# Fitting a minibinder to a basic face of the ribonuclease P protein

A surface crowded with arginine and lysine poses an awkward chemical problem. Its charges are flexible and well solvated, so a binder must repay the cost of displacing water while also accommodating the nonpolar groups among them. The target here was the ribonuclease P protein component of a Chloroflexota bacterium, and its site combined such basic side chains with aromatic and aliphatic ones.

Target sequence: MKRRYRLRKRRDFERLYREGQAYVHPLVVLRVAPNDVGHPRIGITVSRAVGKAVHRNKVKRRLREIMRLRLNQLAPGYDYWLIARPPSAAVSYWALDDAVTSLLQRAGLLYPTFTHEDGHEQHEARA

Starting minibinder, 63 residues: QLEEELEELYEEYKANGADPDAFRDAIWARFDAYGFGDQEFDEDNEEFSDSLASVIEFLDAVQ

Predicted structure:
Amino acid sequence: MKRRYRLRKRRDFERLYREGQAYVHPLVVLRVAPNDVGHPRIGITVSRAVGKAVHRNKVKRRLREIMRLRLNQLAPGYDYWLIARPPSAAVSYWALDDAVTSLLQRAGLLYPTFTHEDGHEQHEARA
Amino acid sequence: QLEEELEELYEEYKANGADPDAFRDAIWARFDAYGFGDQEFDEDNEEFSDSLASVIEFLDAVQ
Repeated sequence: MKRRYRLRKRRDFERLYREGQAYVHPLVVLRVAPNDVGHPRIGITVSRAVGKAVHRNKVKRRLREIMRLRLNQLAPGYDYWLIARPPSAAVSYWALDDAVTSLLQRAGLLYPTFTHEDGHEQHEARA
Repeated sequence: QLEEELEELYEEYKANGADPDAFRDAIWARFDAYGFGDQEFDEDNEEFSDSLASVIEFLDAVQ
């Protein structure tokens, strides 16, 4: 994922923690807040209780890929912070993707795929 | 190291009934003191990612 789409500053994480709206799933927490940069910015944190570094790095890679593939479906004026909870290391990629999708839908920040392909694209998101 | 410092702060917070906002400020101040405050940070850096996860755990322990 390109560097411009990553949350990278301590004050951004602090603002998301303090002011962001939280949506909770057994596998992942999503915190979101409006931003002034006009495009999505994504941060990913994996709870230390998930386990060893190899397991935490796997969950982080999966969440990054899930968000990267949805980048054009995300509301553009928001920061998104995913915080993986301990059970996330024990589930499939698809279960993790379903959790993230559910959170984004509850937040009202996931749009239908709009981006390309003259008609091969099916509706992936559900309202 | 940061996690140990945050545990010490948390134990003091619990023992003294301190102001939750002051404790949260102290948590972020310790994160900053480890060099994470002003630098653009690569979340692929495991040390940053783990340190931020520790901060969140202790922030969540406060109301």

All structures and outcomes described here were computed, and none was confirmed by experiment.

The binder began with three helices. Helix 2 lay against the target's Arg10, Phe13 and Glu14, an acidic loop ran past its Arg6, Arg8 and Arg64, and helix 3 reached its Tyr17 and Trp81. Each design was made from, and compared with, the best so far, called the reference. Swaps always refer to the binder.

## 1. L52E and D60N

In helix 3, Leu52 rested against the target's Phe13 and Trp81, while Asp60 hydrogen-bonded to its Tyr17. The design scored far below the reference, and no reliable placement of the binder emerged. Forcing a carboxylate against two aromatic rings seemed the likelier problem, but the swaps were not separated.

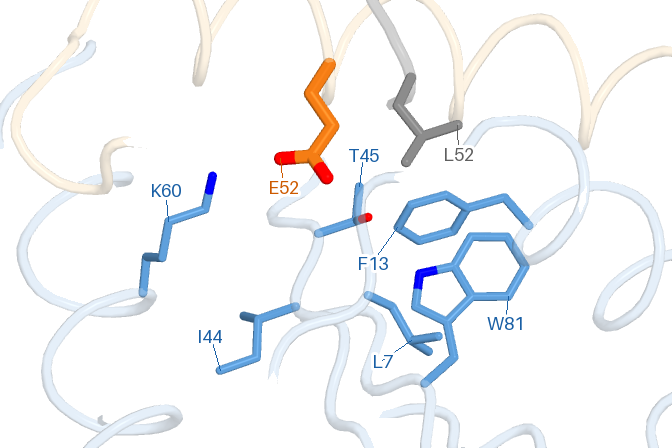
L52E near the target's Phe13 and Trp81, with the old side chain gray, the new one orange and target residues blue. In every panel, a dashed line is a polar contact in that particular model; only those that persist from model to model count as bonds in the text.

## 2. A53V

Ala53, in helix 3, touched the target's Arg48. Valine left the prediction essentially level and was not kept. It met the target's Thr45 and Ser47 instead, while binder Ser49 lost its hydrogen bond to target Lys60, so gains and losses may have cancelled.

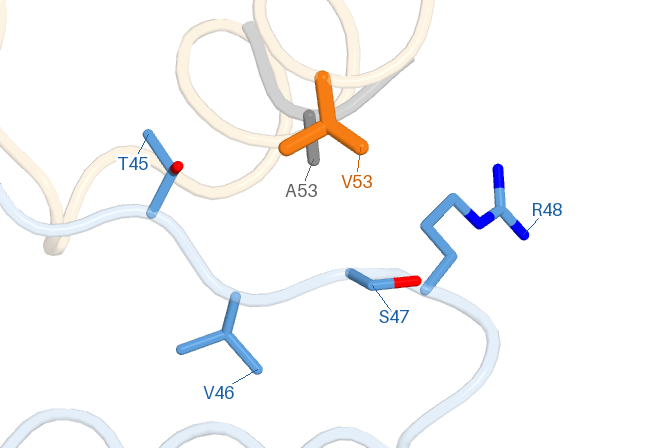
A53V beside the target's Thr45, Val46, Ser47 and Arg48.

## 3. V55A

Val55, also in helix 3, had no lasting contact with the target. The swap came out ahead in the prediction and gave a new reference. Alanine made no contact either, but binder Trp28 shifted from target Phe13 to Tyr17, binder Phe48 reached target Arg10, and binder Asp25 no longer crowded the like-charged target Glu14. The benefit was presumably indirect, perhaps through helix packing or alanine's greater helical propensity.

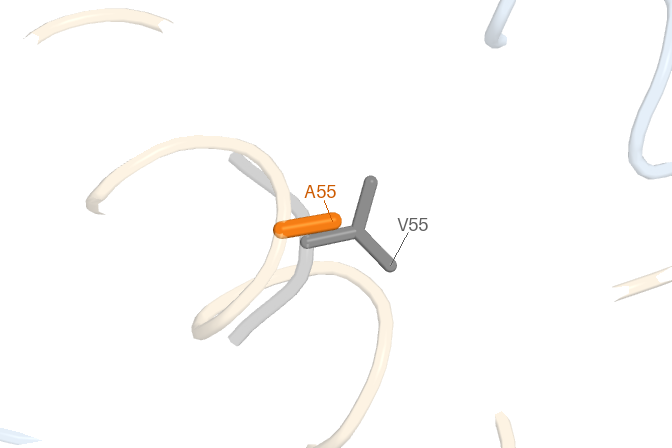
V55A, with no target residue near enough to draw.

## 4. E43K

Glu43, in the acidic loop, lay against the target's Ile44, Lys60 and Arg64, forming a salt bridge with Arg64 and a backbone hydrogen bond to Lys60. With lysine, the design was far less likely to bind, by the model. The new side chain still touched Arg64 but brought positive charge close to target Arg6, and neighbouring binder Asp44 also lost its bridge to Arg64. Charge reversal had probably disrupted a shared ionic network.

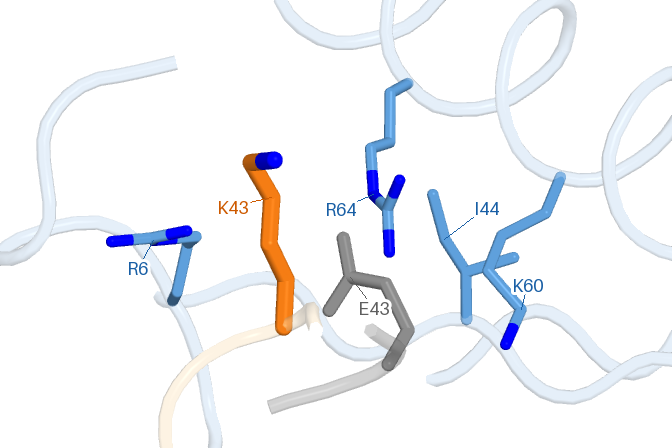
E43K among the target's Arg6, Ile44, Lys60 and Arg64.

## 5. D50Y

From helix 3, Asp50 formed a salt bridge with the target's Arg56. Tyrosine scored below the reference. It leaned on Arg56 and hydrogen-bonded to target Asn57, but these contacts apparently did not make up for the ion pair and the packing lost elsewhere.

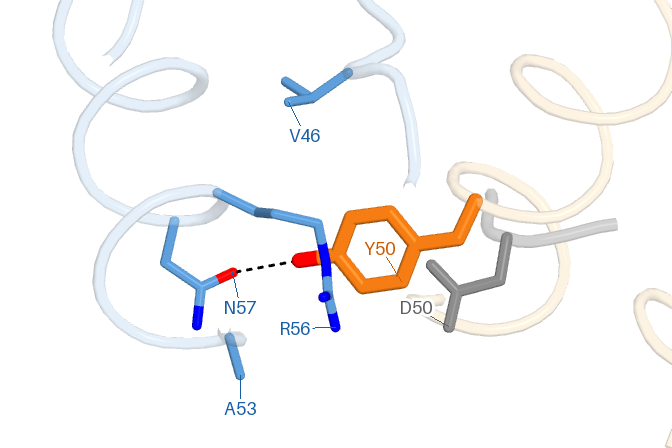
D50Y near the target's Arg56 and Asn57.

## 6. E3V and I56V

Glu3, in helix 1, made a salt bridge with the target's Arg48, and Ile56, in helix 3, sat against its Thr45, Trp81 and Ile83. Together the swaps were expected to help, and both entered the reference. Val3 only grazed Arg48, while Val56 kept Trp81 and Ile83 but gave up Thr45. These losses did not explain the gain, and neither swap could be credited alone.

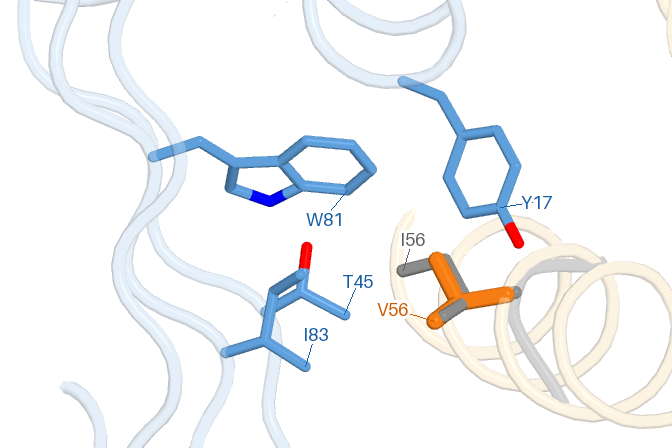
I56V against the target's Thr45, Trp81 and Ile83.

## 7. E43L and L59I

Glu43 bridged to the target's Arg64, and Leu59, late in helix 3, lay against its Tyr17 and hydrogen-bonded to it through the backbone. This design fell far behind in the prediction. Leu43 kept its backbone bond to target Lys60 but could form no salt bridge, and Ile59 touched Tyr17 without the hydrogen bond. Given the lysine result, the missing carboxylate was a plausible cause, though either swap could have contributed.

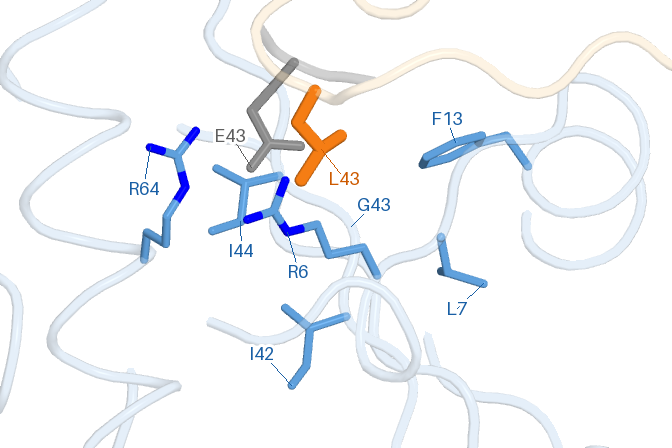
E43L near the target's Arg6, Gly43, Ile44 and Arg64.

## 8. V56H and E57L

Val56 contacted the target's Trp81 and Ile83, whereas Glu57, next along helix 3, had no regular partner. The pair was expected to hurt. His56 kept both contacts, added target Tyr17 and hydrogen-bonded to target Arg31, while Leu57 stayed unengaged. However, binder Leu52 lost Trp81 and binder Ser54 lost its hydrogen bond to target Arg48. The larger, polar ring may have unsettled the helix despite touching more of the target.

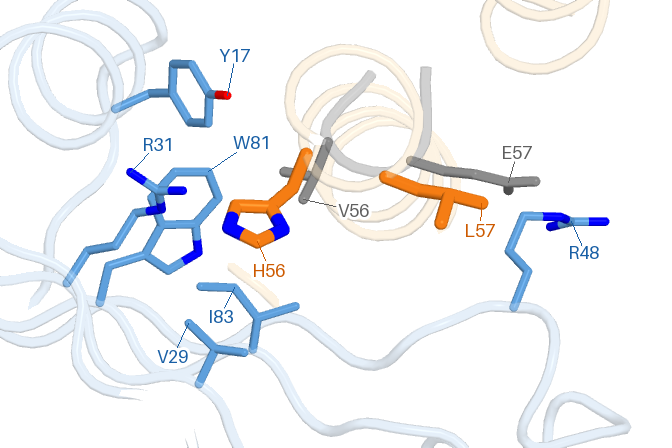
V56H and E57L near the target's Tyr17, Arg31, Trp81 and Ile83.

## 9. L59Q and D60E

Leu59 and Asp60 both hydrogen-bonded to the target's Tyr17 through their backbones, and Asp60 added a side-chain bond. The design came out behind in the prediction. Gln59 still rested on the ring, but Glu60 hardly reached it and the hydrogen bonds were gone. This suggested that the end of the helix depended on a precise geometry.

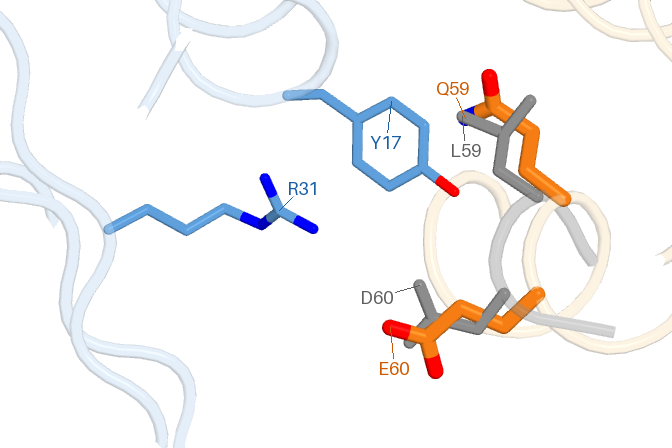
L59Q and D60E beside the target's Tyr17 and Arg31.

## 10. D44E and F48L

Asp44, in the loop, bridged the target's Arg6 and Arg64, while Phe48, in helix 3, covered its Arg10 and Phe13. The double swap scored far below the reference. Neither new residue held a contact, although binder Phe41 now reached Phe13. Both swaps preserved broad chemical class, so length and shape probably mattered, though their shares of the loss were unresolved.

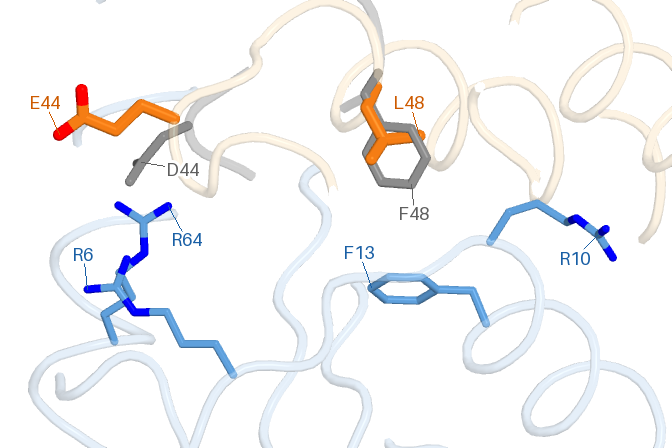
D44E and F48L with the target's Arg6, Arg10, Phe13 and Arg64.

## 11. Q39R

Gln39, in the loop, only brushed the target's Arg8. Arginine made no appreciable difference to the prediction, and the reference stood. It too merely skimmed Arg8, so this position was perhaps peripheral enough to tolerate positive charge, despite some lost contacts further along the loop.

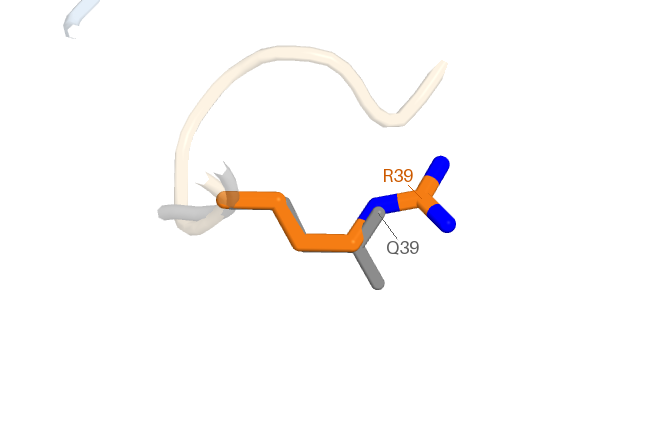
Q39R, with no target residue within drawing range.

## 12. D32E and A53V

Asp32, in helix 2, paired with the target's Arg10, and Ala53 touched its Arg48. The model rated this design less likely to bind. Glu32 kept the salt bridge and Val53 again moved to target Thr45 and Ser47, while binder Glu43 lost packing against target Ile44 and Lys60. A small shift across the interface may have been responsible, but it could not be pinned on one swap.

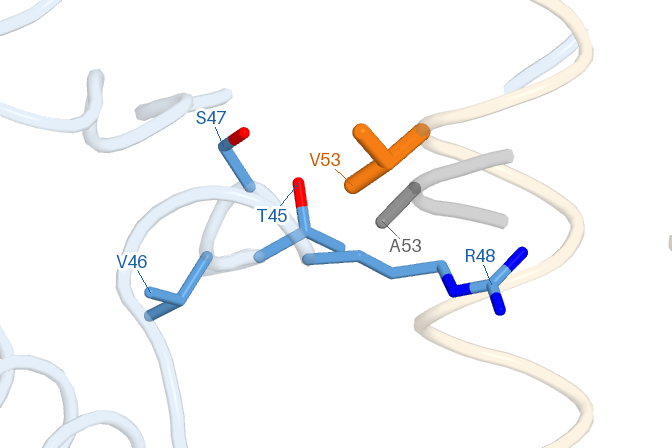
A53V alongside the target's Thr45, Ser47 and Arg48.

## 13. S54T and L59E

In helix 3, Ser54 hydrogen-bonded to the target's Arg48 and Leu59 engaged its Tyr17. The prediction put this pair far behind the reference. Thr54 retained its bond and added packing against Arg48, whereas Glu59 touched Tyr17 without the backbone bond. Isoleucine and glutamine had lost that bond too, pointing toward position 59, although each was accompanied by another swap.

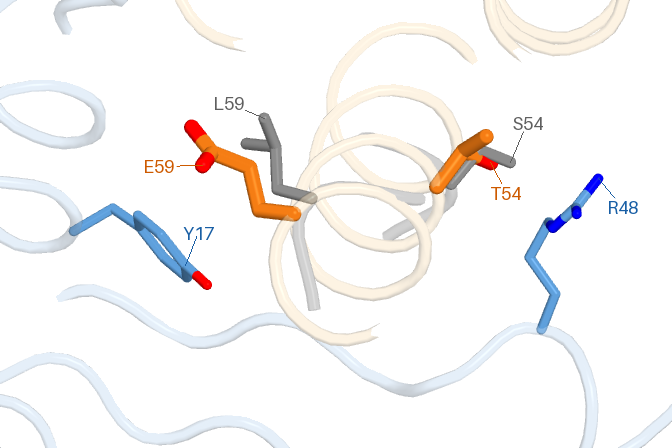
L59E and S54T with the target's Tyr17 and Arg48.

## 14. S49A

Ser49, in helix 3, hydrogen-bonded to the target's Lys60. Alanine scored about level with the reference and was not adopted. The contact disappeared, suggesting that this bond was worth little more than the bonds to water it displaced.

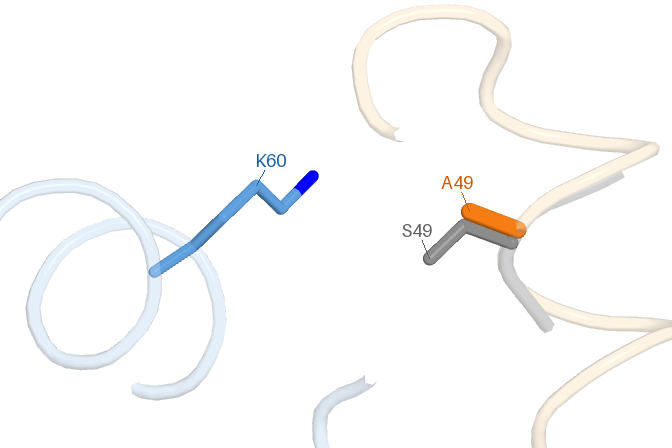
S49A next to the target's Lys60.

## 15. R24N and Q39R

Arg24, in helix 2, had no persistent target contact, and Gln39 only grazed the target's Arg8. This design scored above the reference and replaced it, carrying both swaps forward. Asn24 lay against target Arg18 and hydrogen-bonded to it, while Arg39 stayed marginal. Since Q39R alone had been neutral, R24N was the likely contributor, exchanging a positive charge for a hydrogen-bond acceptor beside an arginine.

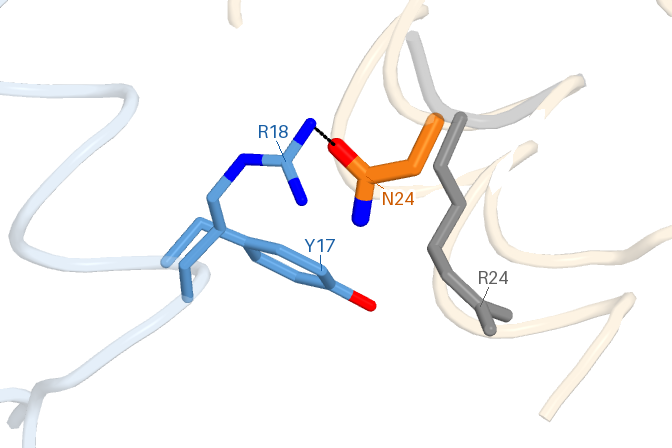
R24N near the target's Tyr17 and Arg18.

## 16. F23Y and F41Y

Phe23, in helix 2, did not engage the target, while Phe41, in the loop, shared a backbone-to-backbone hydrogen bond with its Arg8. Adding the two hydroxyls was expected to hurt. Tyr41 kept that bond and Tyr23 gained nothing, so the contacts left the decline unexplained.

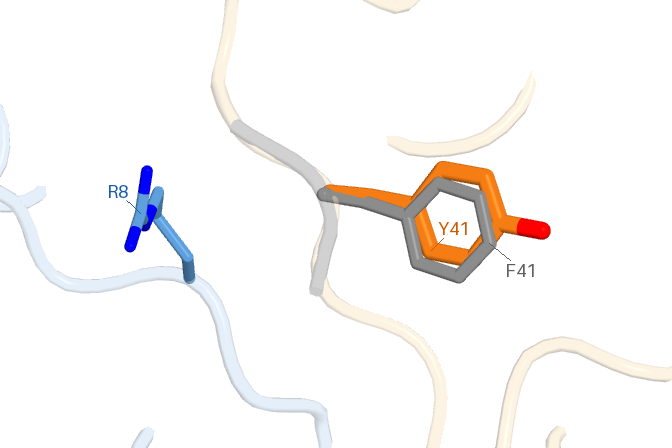
F41Y beside the target's Arg8.

## 17. S51A and A53V

In helix 3, Ser51 had no consistent target partner and Ala53 met the target's Arg48. The design came out behind in the prediction. Ala51 remained free, while Val53 again contacted target Thr45 and Ser47. Binder Trp28 lost target Phe13 and binder Glu43 lost target Ile44, which suggested a slightly displaced binder.

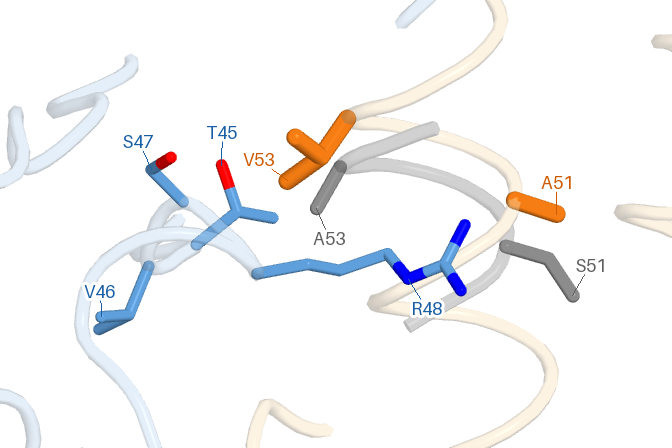
A53V and S51A near the target's Thr45, Val46, Ser47 and Arg48.

## 18. D38W and F48N

Asp38, in the loop, made no sustained target contact, whereas Phe48 lay against the target's Arg10 and Phe13. By the model, binding became less likely. Neither replacement engaged the target, and binder Asp42 lost its bridge to target Arg6. Asparagine, like leucine, failed to take over the ring's contacts, suggesting a need for a broad aromatic face, though position 48 was never changed alone.

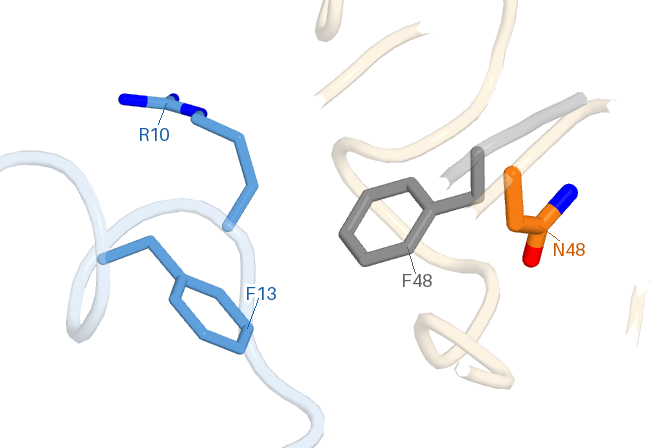
F48N by the target's Arg10 and Phe13.

## 19. A53V

Ala53 still touched the target's Arg48 in the current reference. Valine alone scored below it. The branched side chain met target Thr45, Val46 and Ser47, while the binder lost Trp28's contact with Phe13, Glu43's with Ile44 and Ser49's with Lys60. Extra bulk seemed to reseat the binder, which had been neutral in the starting design but was costly in this one.

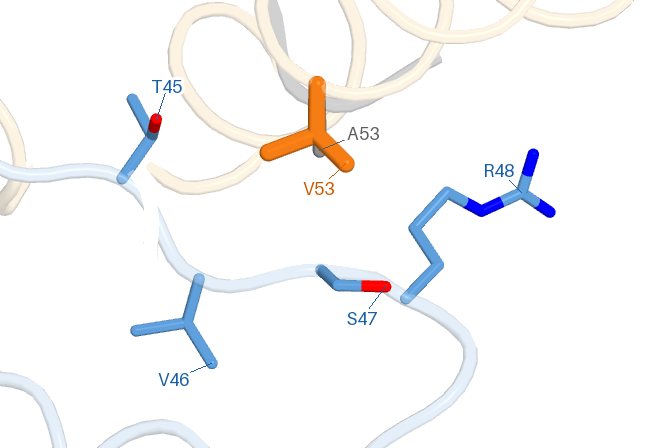
A53V against the target's Thr45, Val46, Ser47 and Arg48.

## The final design and what the target wants

Design 15 was the best overall, carrying E3V, R24N, Q39R, V55A and I56V. It scored far above the start, with a confidently predicted interface.

Final sequence: QLVEELEELYEEYKANGADPDAFNDAIWARFDAYGFGDREFDEDNEEFSDSLASAVEFLDAVQ

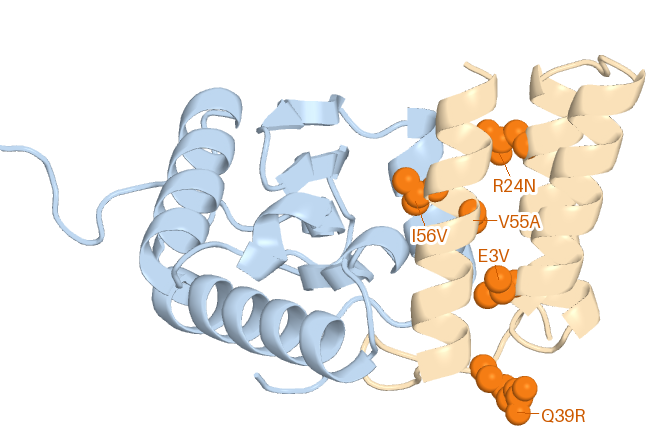
The final complex, with the target pale blue, the binder pale orange and side chains changed from the start as orange spheres.

The predictions favored short acidic side chains placed against particular target arginines. The clearest cases were binder Glu43 at Arg64 and Asp50 at Arg56, each supported by a single swap. Binder Asp44 at Arg6 and Arg64, Asp42 at Arg6, Glu40 at Arg8, Asp32 at Arg10 and Asp25 at Arg18 completed the modelled network. Beside target Arg18, asparagine appeared preferable to arginine at binder position 24.

Among these charges, the predictions favored nonpolar cover: binder Trp28 and Phe48 over target Arg10 and Phe13, Leu52 on Phe13, and a compact Val56 on Trp81 and Ile83. Binder Leu59 and Asp60 held target Tyr17, and alanine suited binder positions 53 and 55. Much of this rested on paired swaps, and Trp28 was never varied.

The predictions argued against removing or reversing the charge at binder position 43 and, less directly, against putting carboxylates on the target's aromatics, losing the ring at 48 or disturbing the hydrogen bonds to Tyr17. Added bulk at 50, 53 and 56 made new contacts without improving predicted binding, whereas positions 39 and 49 tolerated the swaps tried.